Mutating an antibody Fv against a PKD domain-containing protein

The target is a PKD domain-containing protein from uncultured Methanospirillum sp.: MIITGIIPSPTPTPVPGEITAAFSADRRSGSAPIQVSFVDQSTGNPTSWVWNLGDGNTSTTRNVTHLYTTQGTYSVGLIVQNSASSGSIEKNGYITVT

The starting Fv, numbered sequentially along each chain: VH: EVKLVESGGGLVAPGGSLKLSCAASGFTSNNYGMSWVRQTPEKRLEWVAYIKGDGSEKYYPDTVKGRFTISRDNAKNTLYLQMSSLKSEDTAIYYCIREGLFGYYWGQGTTLTVSS VL: DVLMTQTPLSLPVSLGDQASISCRSSQTFPELPILIKLEWYLQKPGQSPKLLIYRVSFRASGVPDRFSGSGSGTDFTLKISRVEAEDLGVYYCFQSQQYPYTFGGGTKLEIK

The two are predicted to dock like this:
Amino acid sequence: MIITGIIPSPTPTPVPGEITAAFSADRRSGSAPIQVSFVDQSTGNPTSWVWNLGDGNTSTTRNVTHLYTTQGTYSVGLIVQNSASSGSIEKNGYITVT
Amino acid sequence: EVKLVESGGGLVAPGGSLKLSCAASGFTSNNYGMSWVRQTPEKRLEWVAYIKGDGSEKYYPDTVKGRFTISRDNAKNTLYLQMSSLKSEDTAIYYCIREGLFGYYWGQGTTLTVSS
Amino acid sequence: DVLMTQTPLSLPVSLGDQASISCRSSQTFPELPILIKLEWYLQKPGQSPKLLIYRVSFRASGVPDRFSGSGSGTDFTLKISRVEAEDLGVYYCFQSQQYPYTFGGGTKLEIK
Repeated sequence: MIITGIIPSPTPTPVPGEITAAFSADRRSGSAPIQVSFVDQSTGNPTSWVWNLGDGNTSTTRNVTHLYTTQGTYSVGLIVQNSASSGSIEKNGYITVT
Repeated sequence: EVKLVESGGGLVAPGGSLKLSCAASGFTSNNYGMSWVRQTPEKRLEWVAYIKGDGSEKYYPDTVKGRFTISRDNAKNTLYLQMSSLKSEDTAIYYCIREGLFGYYWGQGTTLTVSS
Repeated sequence: DVLMTQTPLSLPVSLGDQASISCRSSQTFPELPILIKLEWYLQKPGQSPKLLIYRVSFRASGVPDRFSGSGSGTDFTLKISRVEAEDLGVYYCFQSQQYPYTFGGGTKLEIK
């Protein structure tokens, strides 16, 4: 179980039909070049995805495997959509490449 | 939080030069493309320069190509616009903007006046 | 170049009215709305433009749900379901899909 720290207010219950964006990665750090696989964990049955991989690259696949070749830290974002709603999430500094 | 602060505006005679700066904070500079956008006295908004996060690509509209040069120093998290051969139609408020998945972040602007 | 044509140039309203602002592009954007880099901004006097909507229909953080964006192809619309005094100002659409990036000419939302 991953504990993300102290949450000062409760997370609202999603409205029926709403998308909640979420993702995870198989690793968050390593020496360049590093291959990272990102997995969509969004709820609400999205039908479209847009990833920002933080290094200037994007993807529209549901899950994405990406090769980071340059040292740095990268924020990773995901926008998801279905016919009724949308959701987004960004994880700042999520990937560290040494 | 993302913060963008422009500086370096002023009054310049036609044909003159001026360099604008944009101090950025709250993000890793080399991850994001950045642009300059200007607003004329008639309130028209016009994009004038783009630079890729790592500095490897730059784009300009024809109205400023050859006269304006965008650059960045990612170690200082600072964006620049070098302007030369300035014309009266370059008079505007100049905004620094940073791209993002969730739209653009804007600075507060710095004013260039080109006048005799 | 992608020309962004906004209509109307001036939109007089009464508070509580619905308002609708159109932005038409000279070139067709991608089919999926999530791929379309089209934004709406509101600018009040003395302020920088403030983001309202990105990628056609996504509300920026803190933007009330009375604002909605829609559109596809070449035709895009910003709607305000009930205009409030804080909504007055100049609205701009913006595309960053293709170089050069271009703005619409603006729509002034003002009291009748």

Nothing here is measured: all structures and outcomes are computed predictions.

Q: Is heavy L101F predicted to make the Fv a weaker binder of the target?

A: No, predicted binding is about unchanged, so the starting Fv remains the parent sequence, the best design so far. In CDR-H3, heavy L101 lies against target strand residues N52, G77, L78 and I79. Phenylalanine keeps these contacts and also reaches target V50 and W51, but the extra coverage brings no clear benefit.

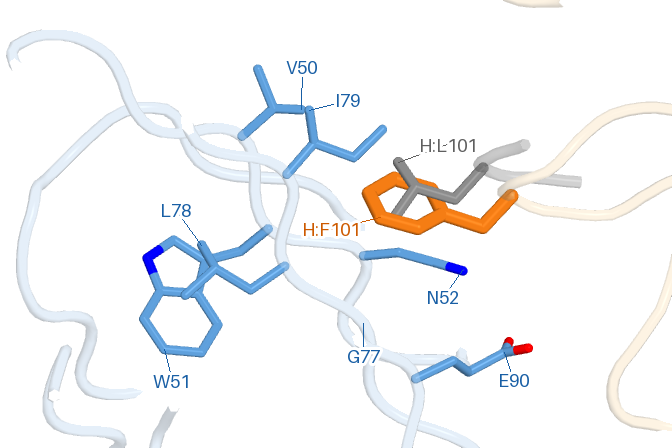
Heavy L101F, with the old side chain in gray, the new one in orange and target residues including V50, N52 and I79 in blue. Throughout, dashed lines are the polar contacts of just the one model drawn; the text goes by what most predictions agree on, which may be fewer bonds.

Q: Is the heavy F102L mutant expected to keep, gain or lose binding?

A: It is expected to keep it, and the parent sequence stands. The ring of heavy F102, also in CDR-H3, rests on target I79, S88, I89 and E90. Leucine reaches only I79 and S88, which suggests that a smaller hydrophobic side chain is enough in this pose.

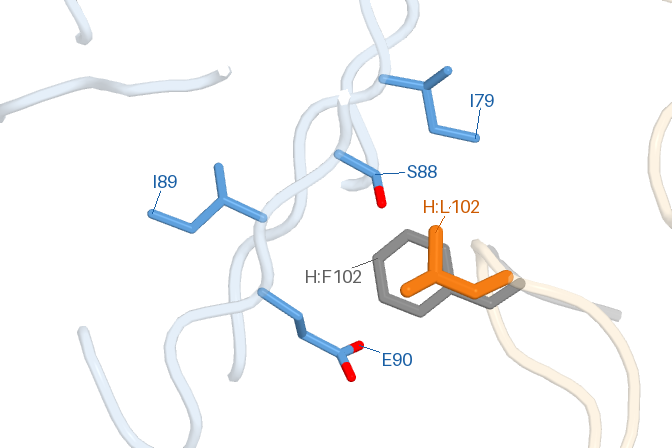
Heavy F102L beside target I79, S88, I89 and E90.

Q: For predicted binding, is heavy L101W an upgrade or a downgrade?

A: A downgrade, and it is dropped. Where leucine fits against target N52 and G77 to I79, the tryptophan mutant cannot be placed with confidence. Since phenylalanine is tolerated, the larger indole may exceed the available room.

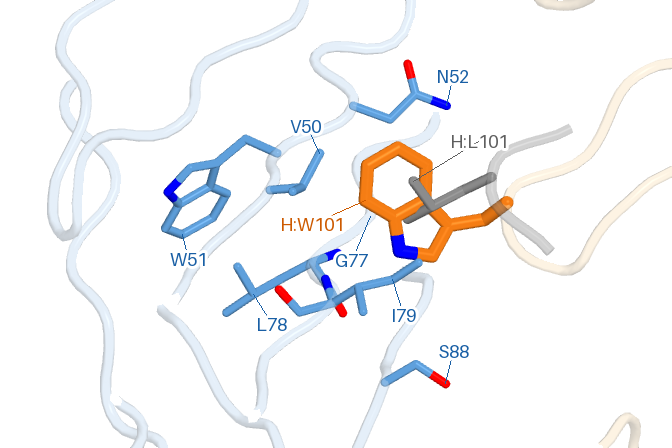
Heavy L101W with target V50 to N52, G77 to I79 and S88.

Q: Is the mutant with heavy F102V and light I34F predicted to bind less well than the parent sequence?

A: No, about as well, and neither mutation is kept. Heavy V102 gives up the ring's contacts and only grazes target S88. In CDR-L1, light I34 covers target S48, V50, I79, V80 and Q81, while phenylalanine retains S48, V50 and Q81. The thinner contacts do not explain why the prediction holds steady.

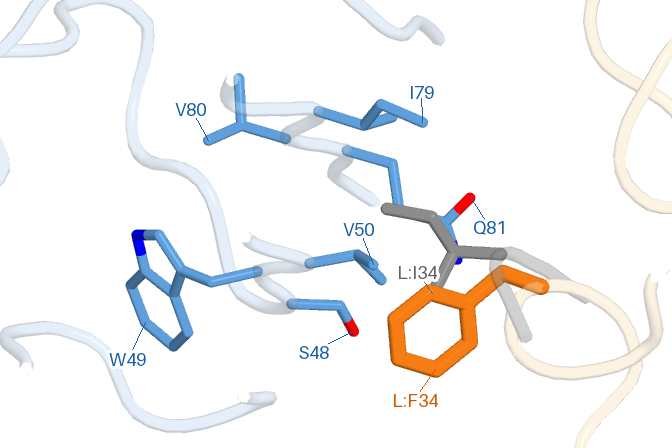
Light I34F with target S48 to V50 and I79 to Q81.

Q: Does heavy L101A weaken predicted binding?

A: Yes, and leucine stays. The mutant has no reliable pose, probably because a methyl group cannot fill the space over target N52 and G77 to I79. Taken together, the mutants here suggest a size window that admits leucine and phenylalanine but excludes alanine and tryptophan.

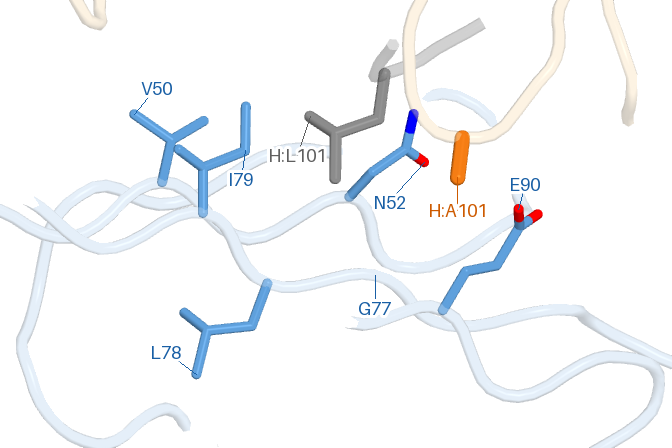
Heavy L101A near target N52, G77, L78 and I79.

Q: Should we expect light I34T with light F58R to keep, gain or lose binding?

A: The prediction is a loss, and both are discarded. In the parent sequence, light I34 and the CDR-L2 residue light F58 share target I79 and Q81, and F58 also meets target S86. The mutant's placement is uncertain. Polar and charged groups may suit the hydrophobic surface around target I79 poorly, but neither mutation can be blamed alone.

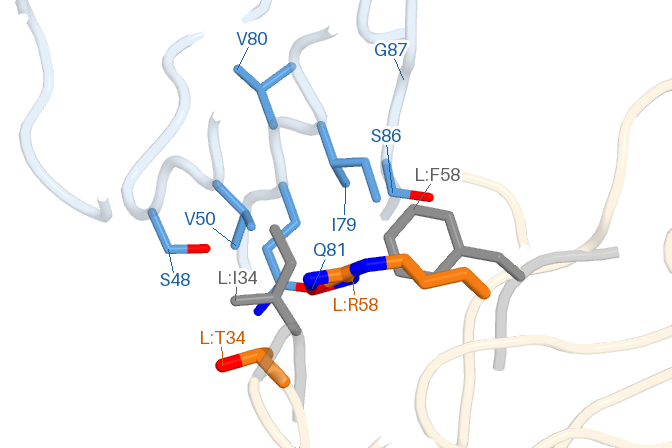
Light I34T and light F58R with target V50, I79, Q81 and S86.

Q: Is heavy F102P a predicted upgrade or downgrade for binding?

A: A downgrade, so phenylalanine remains. No dependable pose replaces the one with the ring on target I79 and S88 to E90. Valine sheds most of those contacts without evident cost, so proline's constraint on the CDR-H3 backbone is the likelier cause.

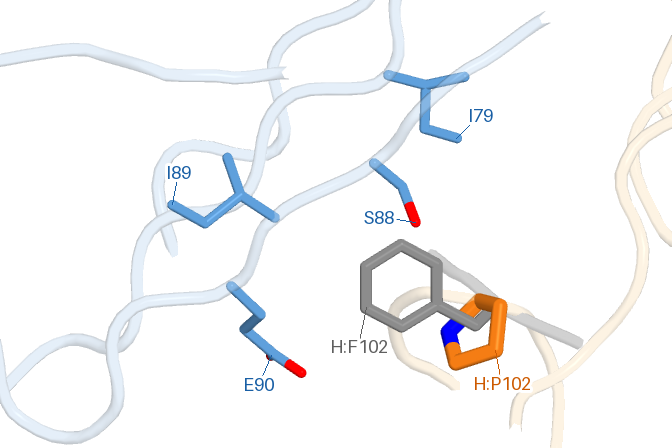
Heavy F102P beside target I79, S88, I89 and E90.

Q: Is the light I34A mutant expected to bind less well than the parent sequence?

A: No, about as well, though it is not adopted. Isoleucine spans target S48, V50 and I79 to Q81, whereas alanine just brushes V50. The Fv shifts, and heavy N31 leaves target G54. A large side chain at light 34 appears dispensable in this parent sequence.

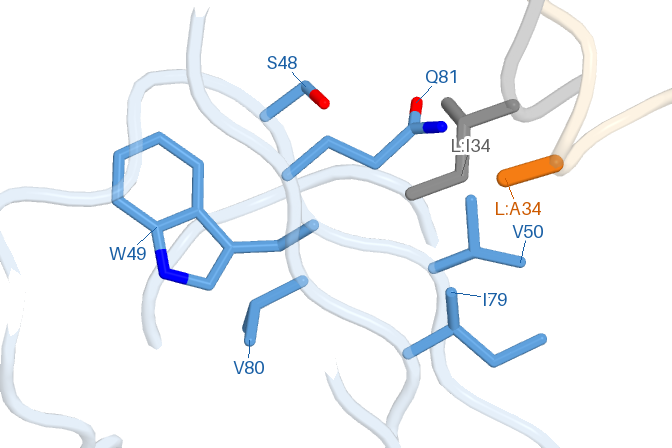
Light I34A with target S48 to V50 and I79 to Q81.

Q: Do light L35Q and light F58T together weaken predicted binding?

A: No, they strengthen it, and this mutant becomes the parent sequence. In CDR-L1, light Q35 touches target T60 as leucine does, perhaps a better match for that polar loop residue. Light T58 trades ring packing against target I79, Q81 and S86 for a hydrogen bond to S86.

The pose also shifts. Heavy L101 gains a backbone hydrogen bond to target N52, meets S75 and V76 and leaves G77, while heavy N31 loses target G54 and Y74. The gain cannot be assigned to either mutation alone.

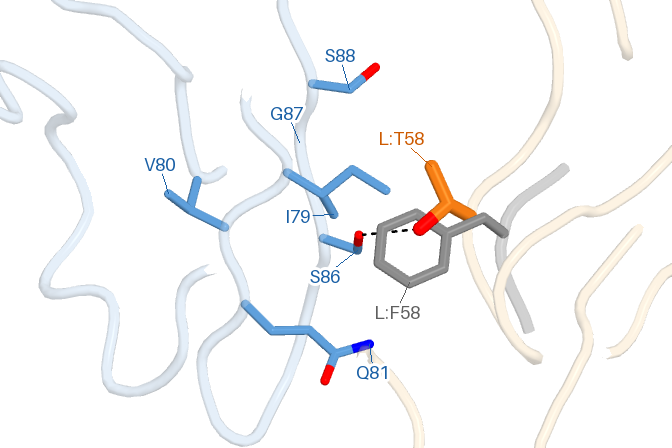
Light F58T with target I79 to Q81 and S86 to S88.

Q: Is heavy S29D expected to keep, gain or lose binding?

A: It is expected to gain, and it joins the parent sequence. Heavy S29, in CDR-H1, makes no consistent contact with the target, and aspartate only skims target T73. So faint a contact does not explain the improvement.

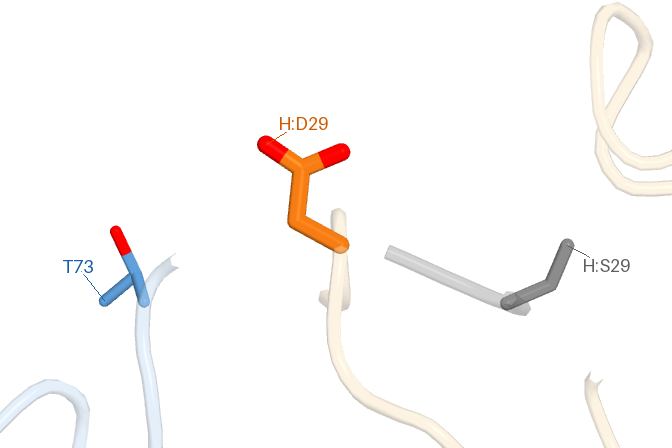
Heavy S29D near target T73, with the old binder laid onto the mutant's pose.

Q: For modelled binding, is the reversion light T58F an upgrade or a downgrade?

A: An upgrade, and it is carried forward. The hydrogen bond to target S86 gives way to ring packing on target I79 and S86. Elsewhere, heavy D29 gains a hydrogen bond to target S75, and light Y54 loses target I79. The ring probably covers this hydrophobic spot better, which hints that threonine is not the source of the earlier paired gain.

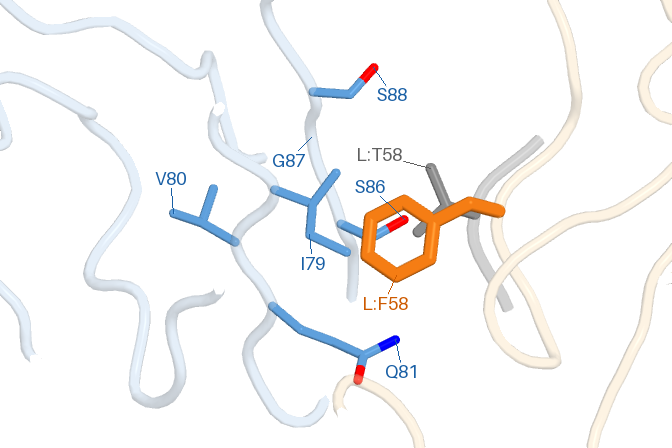
Light T58F with target I79 to Q81 and S86 to S88.

Q: Is light I34G predicted to bind less well than the parent sequence?

A: Yes, far less well, and it is rejected. Light I34 now covers target S48 to V50 and I79 to Q81, and with glycine the Fv finds no convincing placement. Because alanine is tolerated earlier, lost bulk may not be the whole story. Glycine may loosen CDR-L1, or the current pose may depend more on isoleucine.

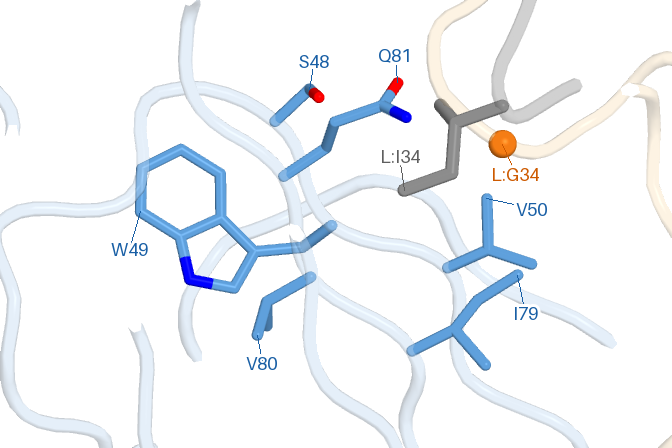
Light I34G laid onto the earlier design's pose, with target S48 to V50 and I79 to Q81.

Q: Does heavy N30T make the Fv a weaker predicted binder?

A: No, the prediction is about the same, and asparagine stays. Both residues at this CDR-H1 position hydrogen bond to the backbone of target T73, partly through their own backbone. Such main-chain pairing plausibly survives a swap between small polar side chains.

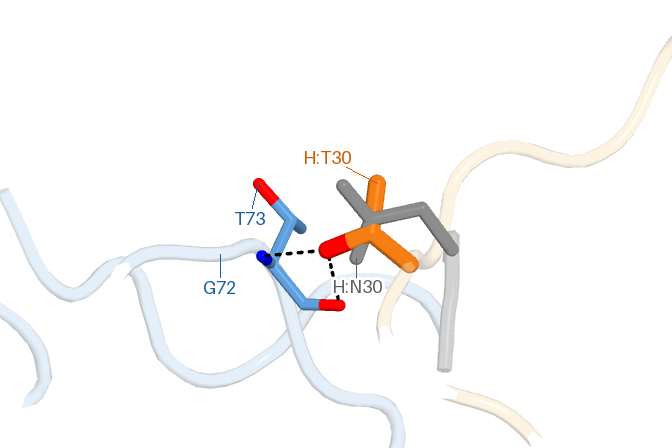
Heavy N30T beside target G72 and T73.

Q: Should we expect heavy G103T to keep, gain or lose binding?

A: A gain is predicted, and the mutation enters the parent sequence. Neither residue at this CDR-H3 position has a lasting target contact, but neighbouring heavy F102 now reaches target V50 and W51. Threonine may act indirectly, restricting the loop so that the ring sits more favorably.

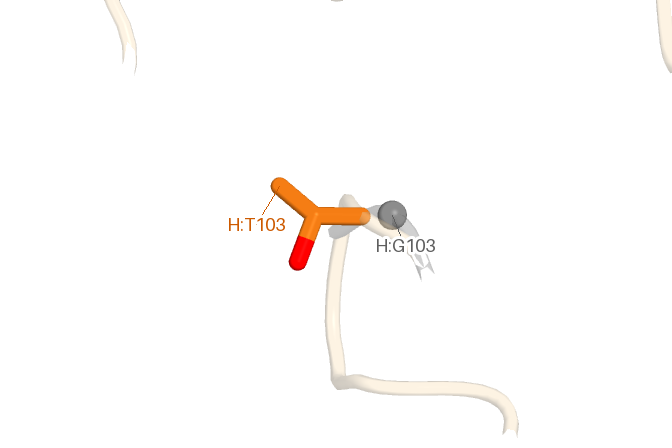
Heavy G103T, with no target residue close enough to be drawn.

Q: For predicted binding, is light R55M an upgrade or a downgrade?

A: A large downgrade, so arginine stays. Both side chains at this CDR-L2 position lie against target I79. Elsewhere, heavy N31 loses its hydrogen bond to the target D55 backbone, heavy F102 loses target V50, and light I34 loses target S48. New heavy-chain hydrogen bonds to target E90, N92 and G93 apparently do not compensate. The local contact leaves the loss unexplained, though arginine may help orient the whole Fv.

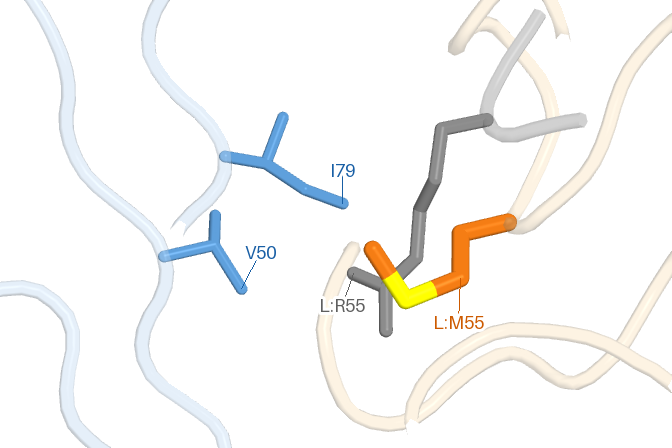
Light R55M beside target V50 and I79.

The best design carries heavy S29D, heavy G103T and light L35Q, and is predicted to bind far better than the start, with a confidently modelled interface: VH: EVKLVESGGGLVAPGGSLKLSCAASGFTDNNYGMSWVRQTPEKRLEWVAYIKGDGSEKYYPDTVKGRFTISRDNAKNTLYLQMSSLKSEDTAIYYCIREGLFTYYWGQGTTLTVSS VL: DVLMTQTPLSLPVSLGDQASISCRSSQTFPELPIQIKLEWYLQKPGQSPKLLIYRVSFRASGVPDRFSGSGSGTDFTLKISRVEAEDLGVYYCFQSQQYPYTFGGGTKLEIK

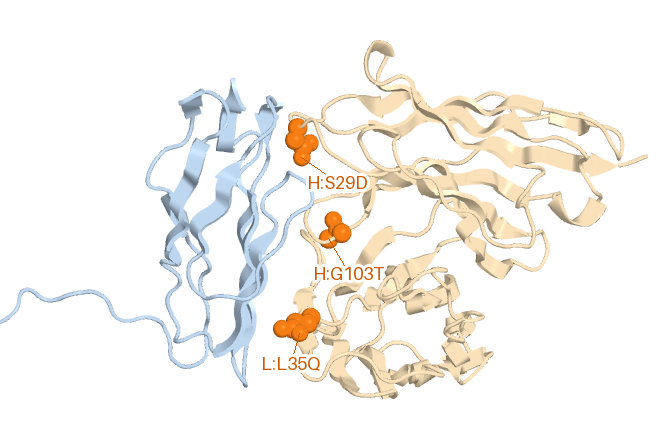
The final complex, with the target in pale blue, the binder in pale orange and side chains that differ from the start as orange spheres.

The predictions favor hydrophobic cover for the target strands around V50 and I79, supplied by heavy F102, light I34 and an aromatic light F58, with a leucine-sized or phenylalanine-sized heavy 101 beside target N52. Around this patch they favor polar residues: heavy D29, N30 and N31 hydrogen bond to target S75, T73 and D55 respectively, light Y54 and S57 bond to target S88 and Q81, and light Q35 rests on target T60. They also prefer arginine to methionine at light 55, and threonine to glycine at heavy 103. They disfavor alanine or tryptophan at heavy 101, proline at heavy 102, glycine at light 34, and the pairing of light T34 with light R58.